A tryptophan in a loop of UPF0102 protein A3843_09205, from Hyphomicrobiales, offers its broad indole ring to a helical minibinder of 75 residues. All structures and outcomes described here come from a structural model, so they are plausible predictions that no experiment has checked.

Target sequence: MVSITPKTSRATTGRRESRQKAERRGLRAETLACWLLRLKGYRILTRRFKTRQGEIDIVAQRGARLAFVEVKARQTPRAALEALTPRTQRRIENAARQWTSRAQPTADLTYCFDAILVCPWCWPCHVTNAFAPQAHW

Starting binder sequence: MDIIKMREKFIYQLENNPDALANFARATDGEEEARSGKGYIQKMIAKDAKKAKERFIKIFKAALEEYKKEAAEAQ

Predicted starting complex, target first:
């Protein structure tokens, strides 16, 4: 068992660096997504709303449309769409329910679950109503 | 791969390629809204294409500048 410590540490460090790079790419994607939403007339209400049961990247509103927006930064739009798994959808929905409970919006709003797909070689894509919430919405 | 360079390429396309506005609108309005002609970006272009283009370029530049600040602070 000659090589179990320093090489493993370097391999682990390499994975940490790749994860840091992916996290910074995600932050850049969120920034672009917010500006895109503002361009489309949305007001950004909350960014990076996190709970134990889930998280939402952006909560934005345009008129009566309240959008809970997930930003997916991948190499291709297909890979970004595939990252919207049923589990991710449930986590977004849970966080949206908590956000609504805390914010107590005063208007009669239509709650929508959107995605913004950010890929290096493609125009950013806003998928409105990317998924439907479960029945109890 | 240089994300800054790719984002600058998008700005260049908006400034210099007349097809870029339509491609951006299709992607940003979403497929269904783009097909129905009810897309928010499509309506902006129809109302005043020159002003819409200037706004789109401004947004991409603003996002790029925020990224550059974040990258510089990480050094």
């Amino acid at each position: 068992m000659v090589s179990i410590t320093p090489k493993t540490s370097r391999a682990t460090t390499g994975r940490r660096e790749s994860r840091q790079k992916a996290e910074r790419r995600g932050l850049r994607a969120e920034t672009l997504a917010c500006w895109l939403l503002r361009l489309k007339g949305y007001r950004i209400l909350t960014r990076r709303f996190k709970t134990r049961q889930g998280e939402i990247d952006i909560v934005a509103q345009r008129g009566a449309r309240l959008a809970f927006v997930e930003v997916k930064a991948r190499q291709t739009p297909r890979a970004a769409l595939e990252a919207l798994t049923p589990r991710t959808q449930r986590r977004i929905e849970n966080a949206a329910r908590q956000w609504t409970s805390r914010a107590q919006p005063t208007a009669d709003l239509t709650y929508c679950f959107d995605a913004i797909l950010v890929c290096p070689w493609c125009w950013p894509c806003h998928v409105t109503n990317a998924f439907a919430p479960q029945a109890h919405w | 791969m240089d994300i800054i360079k790719m984002r600058e390429k998008f700005i260049y396309q908006l400034e210099n390629n007349p097809d870029a506005l339509a491609n951006f609108a299709r992607a940003t309005d979403g497929e269904e809204e783009a097909r129905s002609g009810k897309g928010y970006i499509q309506k902006m272009i129809a109302k005043d294409a020159k002003k819409a283009k200037e706004r789109f370029i401004k947004i991409f530049k603003a996002a790029l500048e925020e990224y550059k600040k974040e990258a510089a602070e990480a050094q």

That tryptophan, target Trp123, lies beside a target helix bearing Leu32, Trp35, Leu36 and Leu39, with Arg28 and Lys40 at either end. The binder's first two helices meet the loop, and its fifth follows the target helix. Each candidate is made from, and compared with, the parent sequence, meaning the best design so far. Substitutions are always in the binder.

With leucine in place of Ala27, the first candidate is expected to be a weaker binder. In the parent's second helix, alanine rests against target Trp123 and shares a backbone hydrogen bond with target His126. The candidate cannot be placed reliably, but such a close approach of main chains probably leaves little room for leucine.

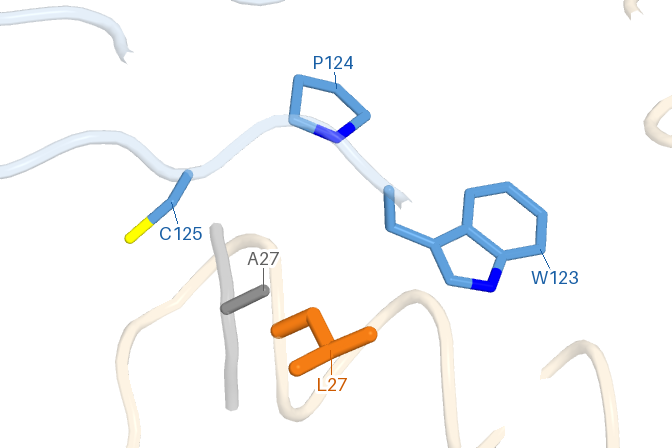
Leucine (orange) in place of Ala27 (gray), with target Trp123, Pro124 and Cys125 in blue. Here and below, any dashes link polar atoms that lie close in one sampled model; the discussion ignores those that don't recur across predictions.

Aspartate in place of Tyr40, together with tyrosine in place of Ala62, is expected to give a much weaker binder. Tyr40, in the fourth helix, lies against target Lys40 and Arg62, while Ala62, in the fifth, meets target Trp35. Lost aromatic packing or new crowding could be responsible, and no dependable structure distinguishes them.

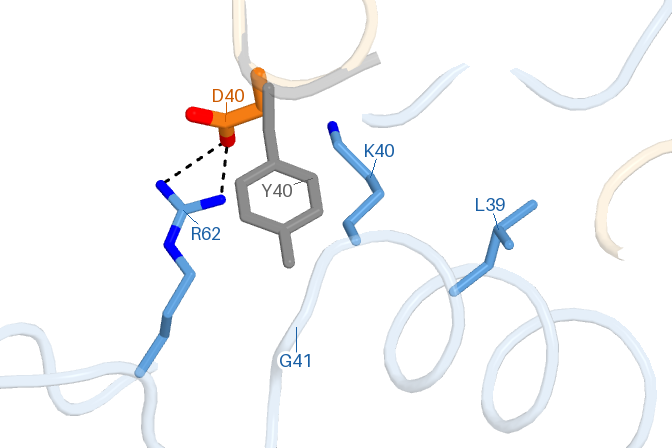
Aspartate in place of Tyr40, near target Leu39, Lys40, Gly41 and Arg62.

Isoleucine in place of Phe24 makes for a weaker predicted binder. From the second helix, the phenyl ring bridges target Leu36, Leu39 and Trp123. The new arrangement is uncertain, but a shorter, branched side chain seems unable to span both helix and loop, however hydrophobic it is.

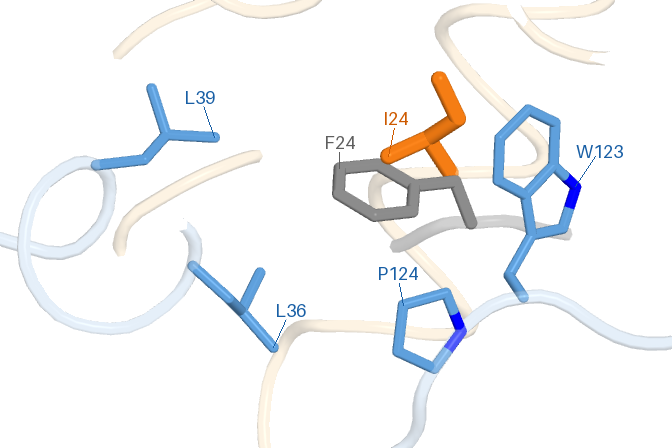
Isoleucine in place of Phe24, among target Leu36, Leu39, Trp123 and Pro124.

The next candidate has glutamine in place of Asn23, tryptophan in place of Phe56 and methionine in place of Ile59, and is expected to be a far weaker binder. Asn23 only grazes target Trp123, whereas Phe56 and Ile59 converge on target Leu39, with Ile59 also reaching target Trp35. The larger indole may overfill this junction, though the candidate's geometry is unresolved and any of the three could contribute.

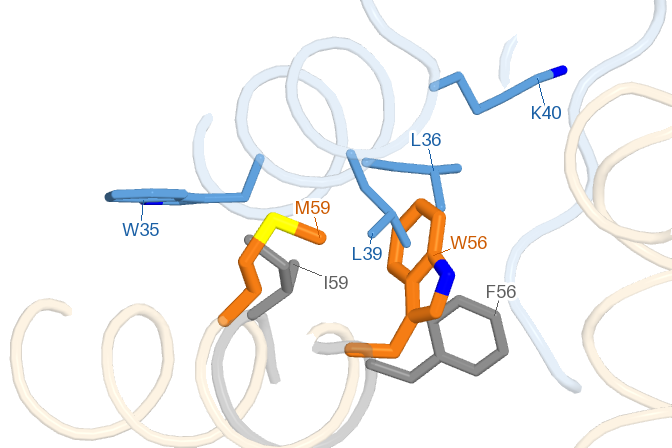
Tryptophan in place of Phe56 and methionine in place of Ile59, overlaid on the parent's pose beside target Trp35 and Leu39.

A candidate with leucine in place of Asn23 and methionine in place of Ala63 is expected to be a weaker binder. Ala63 tucks against target Leu32 and Trp35, where methionine may be too long, and leucine removes a polar group near target Trp123. Without a trustworthy pose, both explanations remain open.

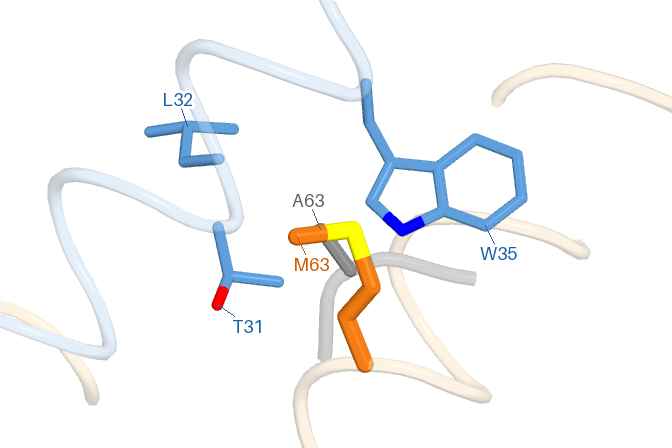
Methionine in place of Ala63, facing target Thr31, Leu32 and Trp35.

Valine in place of Ile59 and leucine in place of Ala62 are expected to make a stronger binder. The partners stay the same: position 59 touches target Trp35 and Leu39, and position 62 touches target Trp35. Shifting bulk along the fifth helix may improve the fit around the indole, but the contacts alone do not explain the gain. Both substitutions enter the parent sequence.

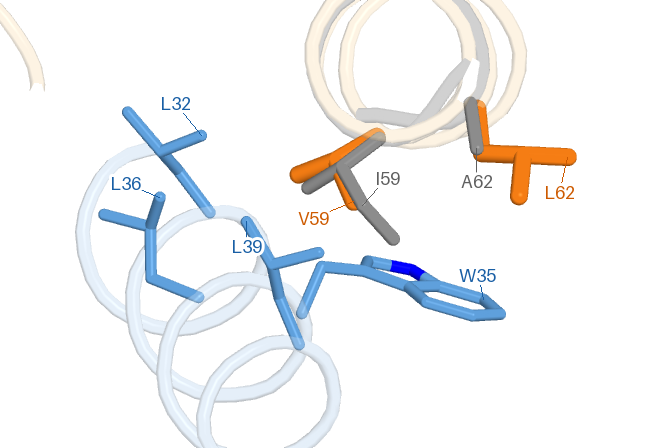
Valine in place of Ile59 and leucine in place of Ala62, along target Leu32, Trp35, Leu36 and Leu39.

With asparagine in place of Ile3 and isoleucine in place of Glu32, a much weaker binder is expected. Ile3, in the first helix, leans on target Arg28, and Glu32, in the third, skims target Thr128 and Asn129. No clear binding mode emerges; making a packing residue polar and making a peripheral charge nonpolar could each be costly.

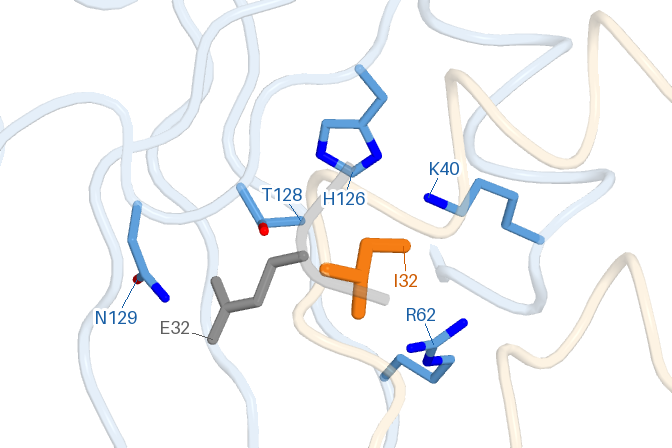
Isoleucine in place of Glu32, overlaid on the parent's pose near target His126, Thr128 and Asn129.

Glycine in place of Glu33, paired with lysine in place of Tyr40, yields a far weaker predicted binder. In the parent, Glu33 forms a salt bridge with target Arg62, and Tyr40 lies along target Lys40. The candidate's placement is uncertain, but glycine removes the bridging charge and may loosen the third helix, just as lysine adds positive charge near a basic patch.

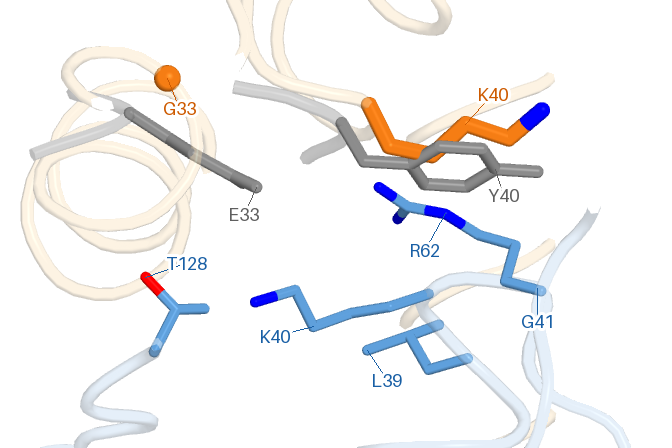
Glycine in place of Glu33 and lysine in place of Tyr40, near target Lys40 and Arg62.

Threonine in place of Lys9, aspartate in place of Leu14 and aspartate in place of Glu32 together are expected to produce a much weaker binder. Lys9 and Glu32 make only glancing contact with the target, but Leu14 sits against target Trp123. A carboxylate in that nonpolar setting is the likeliest cause, although it is not tested alone and no reliable structure supports the inference.

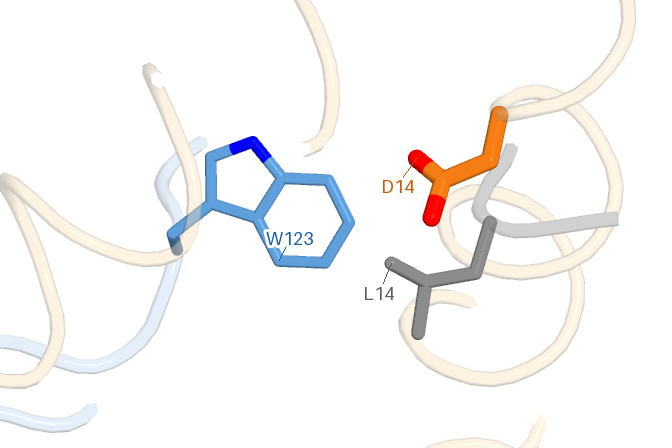
Aspartate in place of Leu14, overlaid on the parent's pose beside target Trp123.

The candidate with tyrosine in place of Phe10 and glutamate in place of Asn23 is expected to be a stronger binder. Tyrosine keeps the ring's contacts with target Cys122, Trp123 and Pro124 and adds a hydrogen bond to the backbone of that cysteine. Glutamate retains the packing that Asn23 has on target Trp123 in this parent and gains a hydrogen bond to it. Either substitution may help, and both are carried forward.

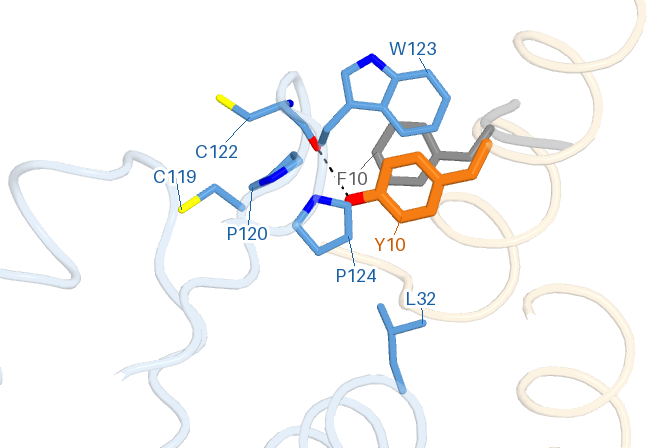
Tyrosine in place of Phe10, against target Cys122, Trp123 and Pro124.

Aspartate in place of Glu23 leaves predicted binding about the same. The shorter acid still touches target Trp123 but loses the hydrogen bond, which suggests that this bond adds little by itself. The parent sequence keeps glutamate.

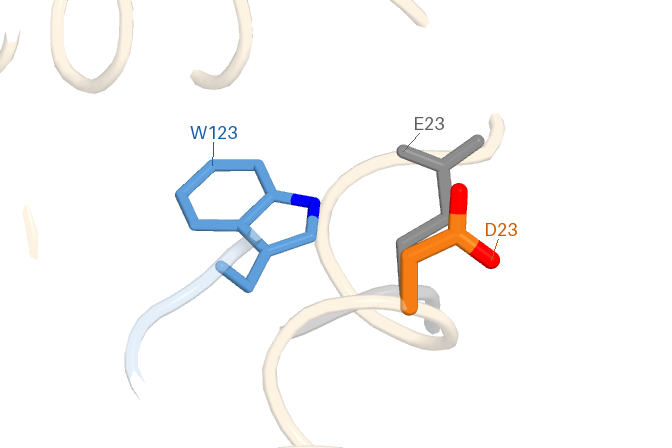
Aspartate in place of Glu23, next to target Trp123.

With valine in place of Lys9, the candidate is expected to be a comparable binder. Either side chain rests on target Trp121, so this contact appears not to need a charge. Binder Tyr10 loses its packing on target Cys122 at no evident cost, and Lys9 stays.

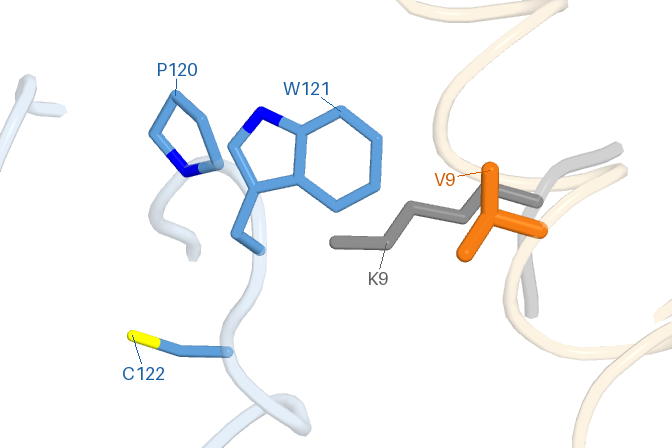
Valine in place of Lys9, near target Pro120, Trp121 and Cys122.

Phenylalanine in place of Thr28 is expected to make a stronger binder. In the parent, this second-helix threonine engages only target Lys40, through packing and a backbone hydrogen bond. Phenylalanine preserves both and extends to target Leu36, Ile116, Pro124, Cys125 and His126, apparently filling a largely nonpolar recess between helix and strands. A few contacts lapse elsewhere, including the hydrogen bond from binder Tyr67 to target Arg28, but Phe28 joins the parent sequence.

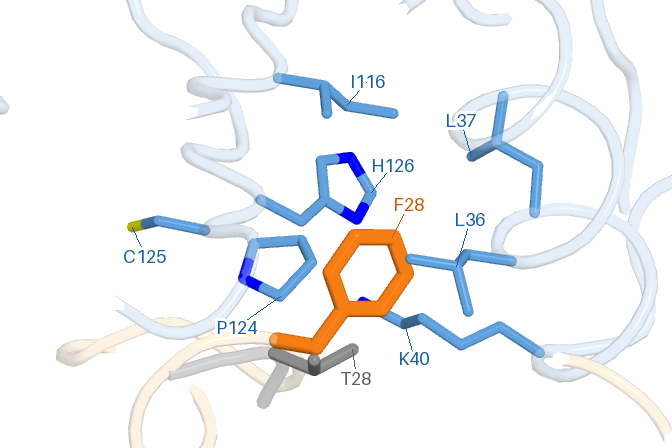
Phenylalanine in place of Thr28, among target Leu36, Lys40, Ile116, Pro124 and His126.

Alanine in place of Leu62 gives a binder of similar expected strength. Both residues touch target Trp35. Leucine's extra bulk thus seems dispensable, hinting that Val59 mattered more in their earlier pairing, although the surrounding sequence has since changed. Leu62 is retained.

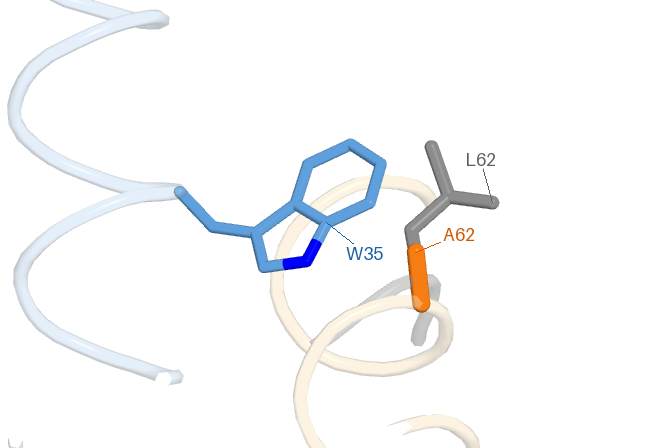
Alanine in place of Leu62, beside target Trp35.

Combining valine in place of Arg7, valine in place of Phe56 and leucine in place of Tyr67 is expected to yield a stronger binder. Val7 keeps the contact with target Leu32 and removes a positive charge near target Arg28. Val56 still meets target Leu39, and Leu67 touches target Thr31 as well as Arg28. Binder Met1 also gains target Arg25, Ala73 and Arg74, while binder Glu66 loses a salt bridge to target Arg47. Smaller aliphatic groups may let the helices settle better, but none can be credited alone. All three are carried forward.

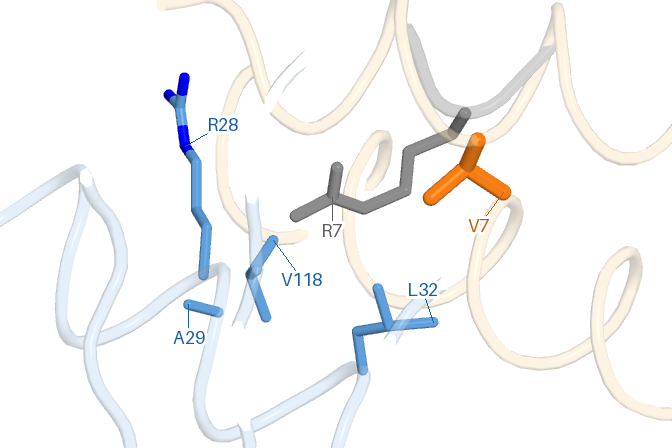
Valine in place of Arg7, near target Arg28, Ala29, Leu32 and Val118.

Leucine in place of Phe28 is expected to make neither a stronger nor a weaker binder. It holds target Leu36 and Lys40, along with the backbone hydrogen bond, but gives up target Ile116, Pro124, Cys125 and His126. The advantage over threonine may therefore lie in hydrophobic bulk near target Leu36 more than in the ring's full reach. Phe28 remains.

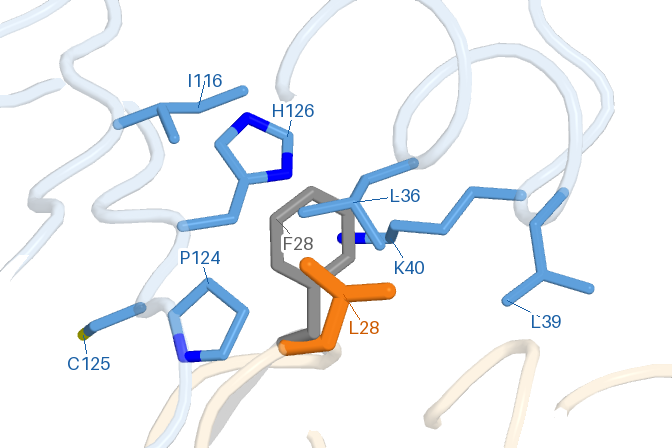
Leucine in place of Phe28, with target Leu36, Lys40, Ile116 and Pro124.

For histidine in place of Tyr10, expected binding is essentially unchanged. The imidazole keeps the hydrogen bond to the backbone of target Cys122 and still lies against target Trp123 and Pro124, though packing on the cysteine is lost. A smaller ring seems adequate, and the parent keeps tyrosine.

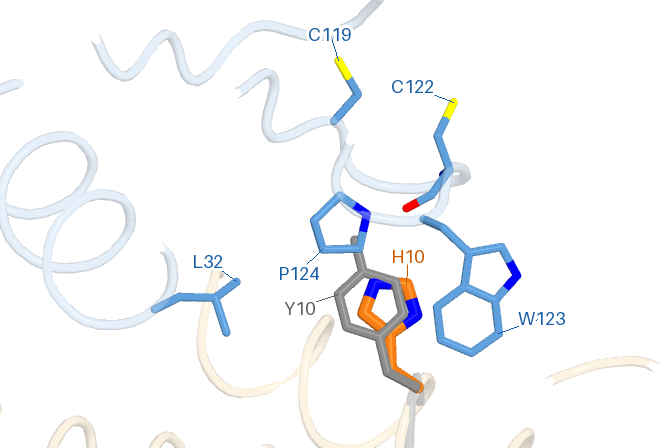
Histidine in place of Tyr10, beside target Cys122, Trp123 and Pro124.

A candidate carrying phenylalanine in place of Tyr10 and lysine in place of Tyr40 is expected to bind about as well as its parent. Phenylalanine keeps the packing without the hydrogen bond, implying that the ring matters more than the hydroxyl. The new lysine touches target Lys40 but not Gly41 or Arg62, and binder Glu33 gains a salt bridge to target Lys40. The earlier setback with this lysine therefore probably involved the loss of Glu33. Neither substitution is adopted.

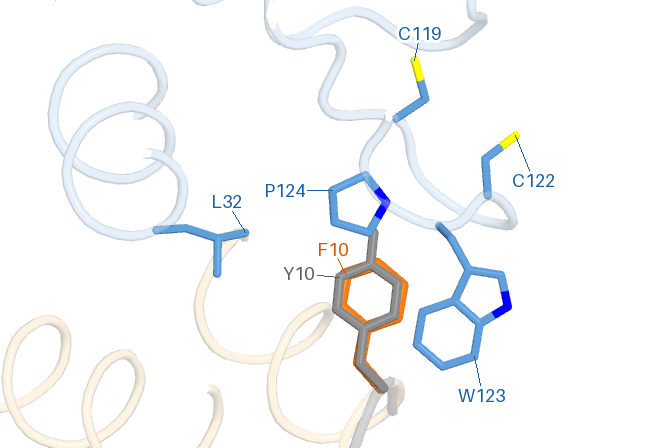
Phenylalanine in place of Tyr10, beside target Cys122, Trp123 and Pro124.

With isoleucine in place of Val56, an equivalent binder is expected. Both branched side chains meet target Leu39, and the extra carbon finds no new partner. Valine stays.

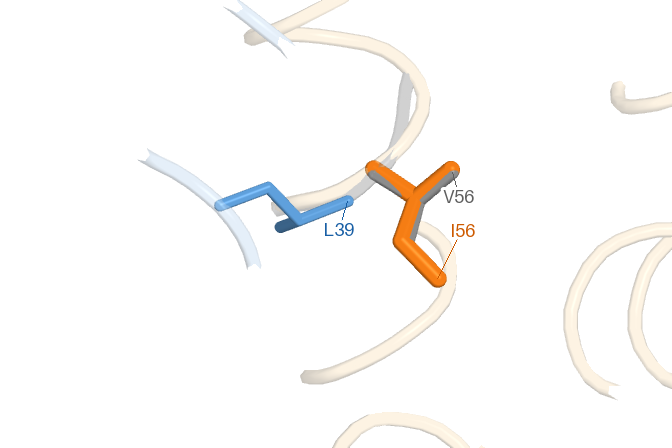
Isoleucine in place of Val56, facing target Leu39.

The best design overall differs from the start by Val7, Tyr10, Glu23, Phe28, Val56, Val59, Leu62 and Leu67. It is expected to be a much stronger binder than the starting sequence, and its interface is modelled with confidence.

Final binder sequence: MDIIKMVEKYIYQLENNPDALAEFARAFDGEEEARSGKGYIQKMIAKDAKKAKERVIKVFKLALEELKKEAAEAQ

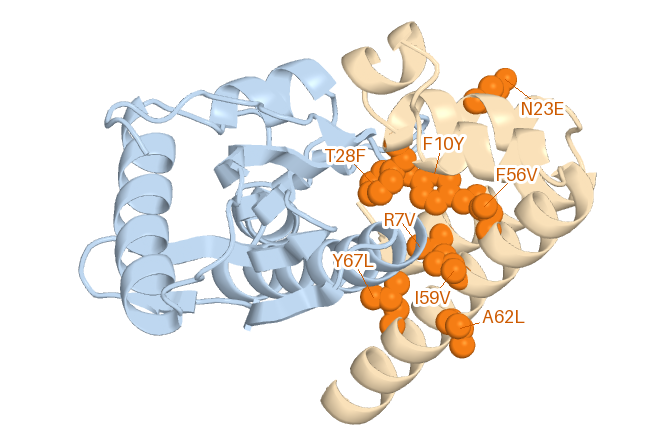
The whole final complex, with the target pale blue, the binder pale orange and side chains that differ from the start as orange spheres.

The predictions favor a binder that covers the target's loop and helix with one continuous nonpolar surface. Around target Trp123, that means an aromatic ring at binder position 10, leucine at 14, phenylalanine at 24 and a small residue at 27, where the backbones meet. Position 28 gives the clearest single gain, with phenylalanine or leucine reaching target Leu36. Along the target helix, the favored combination is aliphatic: valine at binder positions 7 and 59, valine or isoleucine at 56, leucine or alanine at 62, alanine at 63 and leucine at 67.

At the rim, the predictions favor keeping binder Glu33 opposite target Arg62, whereas the side-chain hydrogen bonds from positions 10 and 23 each appear dispensable. They argue against leucine at 27 and isoleucine at 24. Less certainly, because these substitutions come only in combinations, they also discourage polar or acidic groups at positions 3 and 14, aspartate at 40, and bulky replacements along the fifth helix where it faces target Trp35 and Leu39.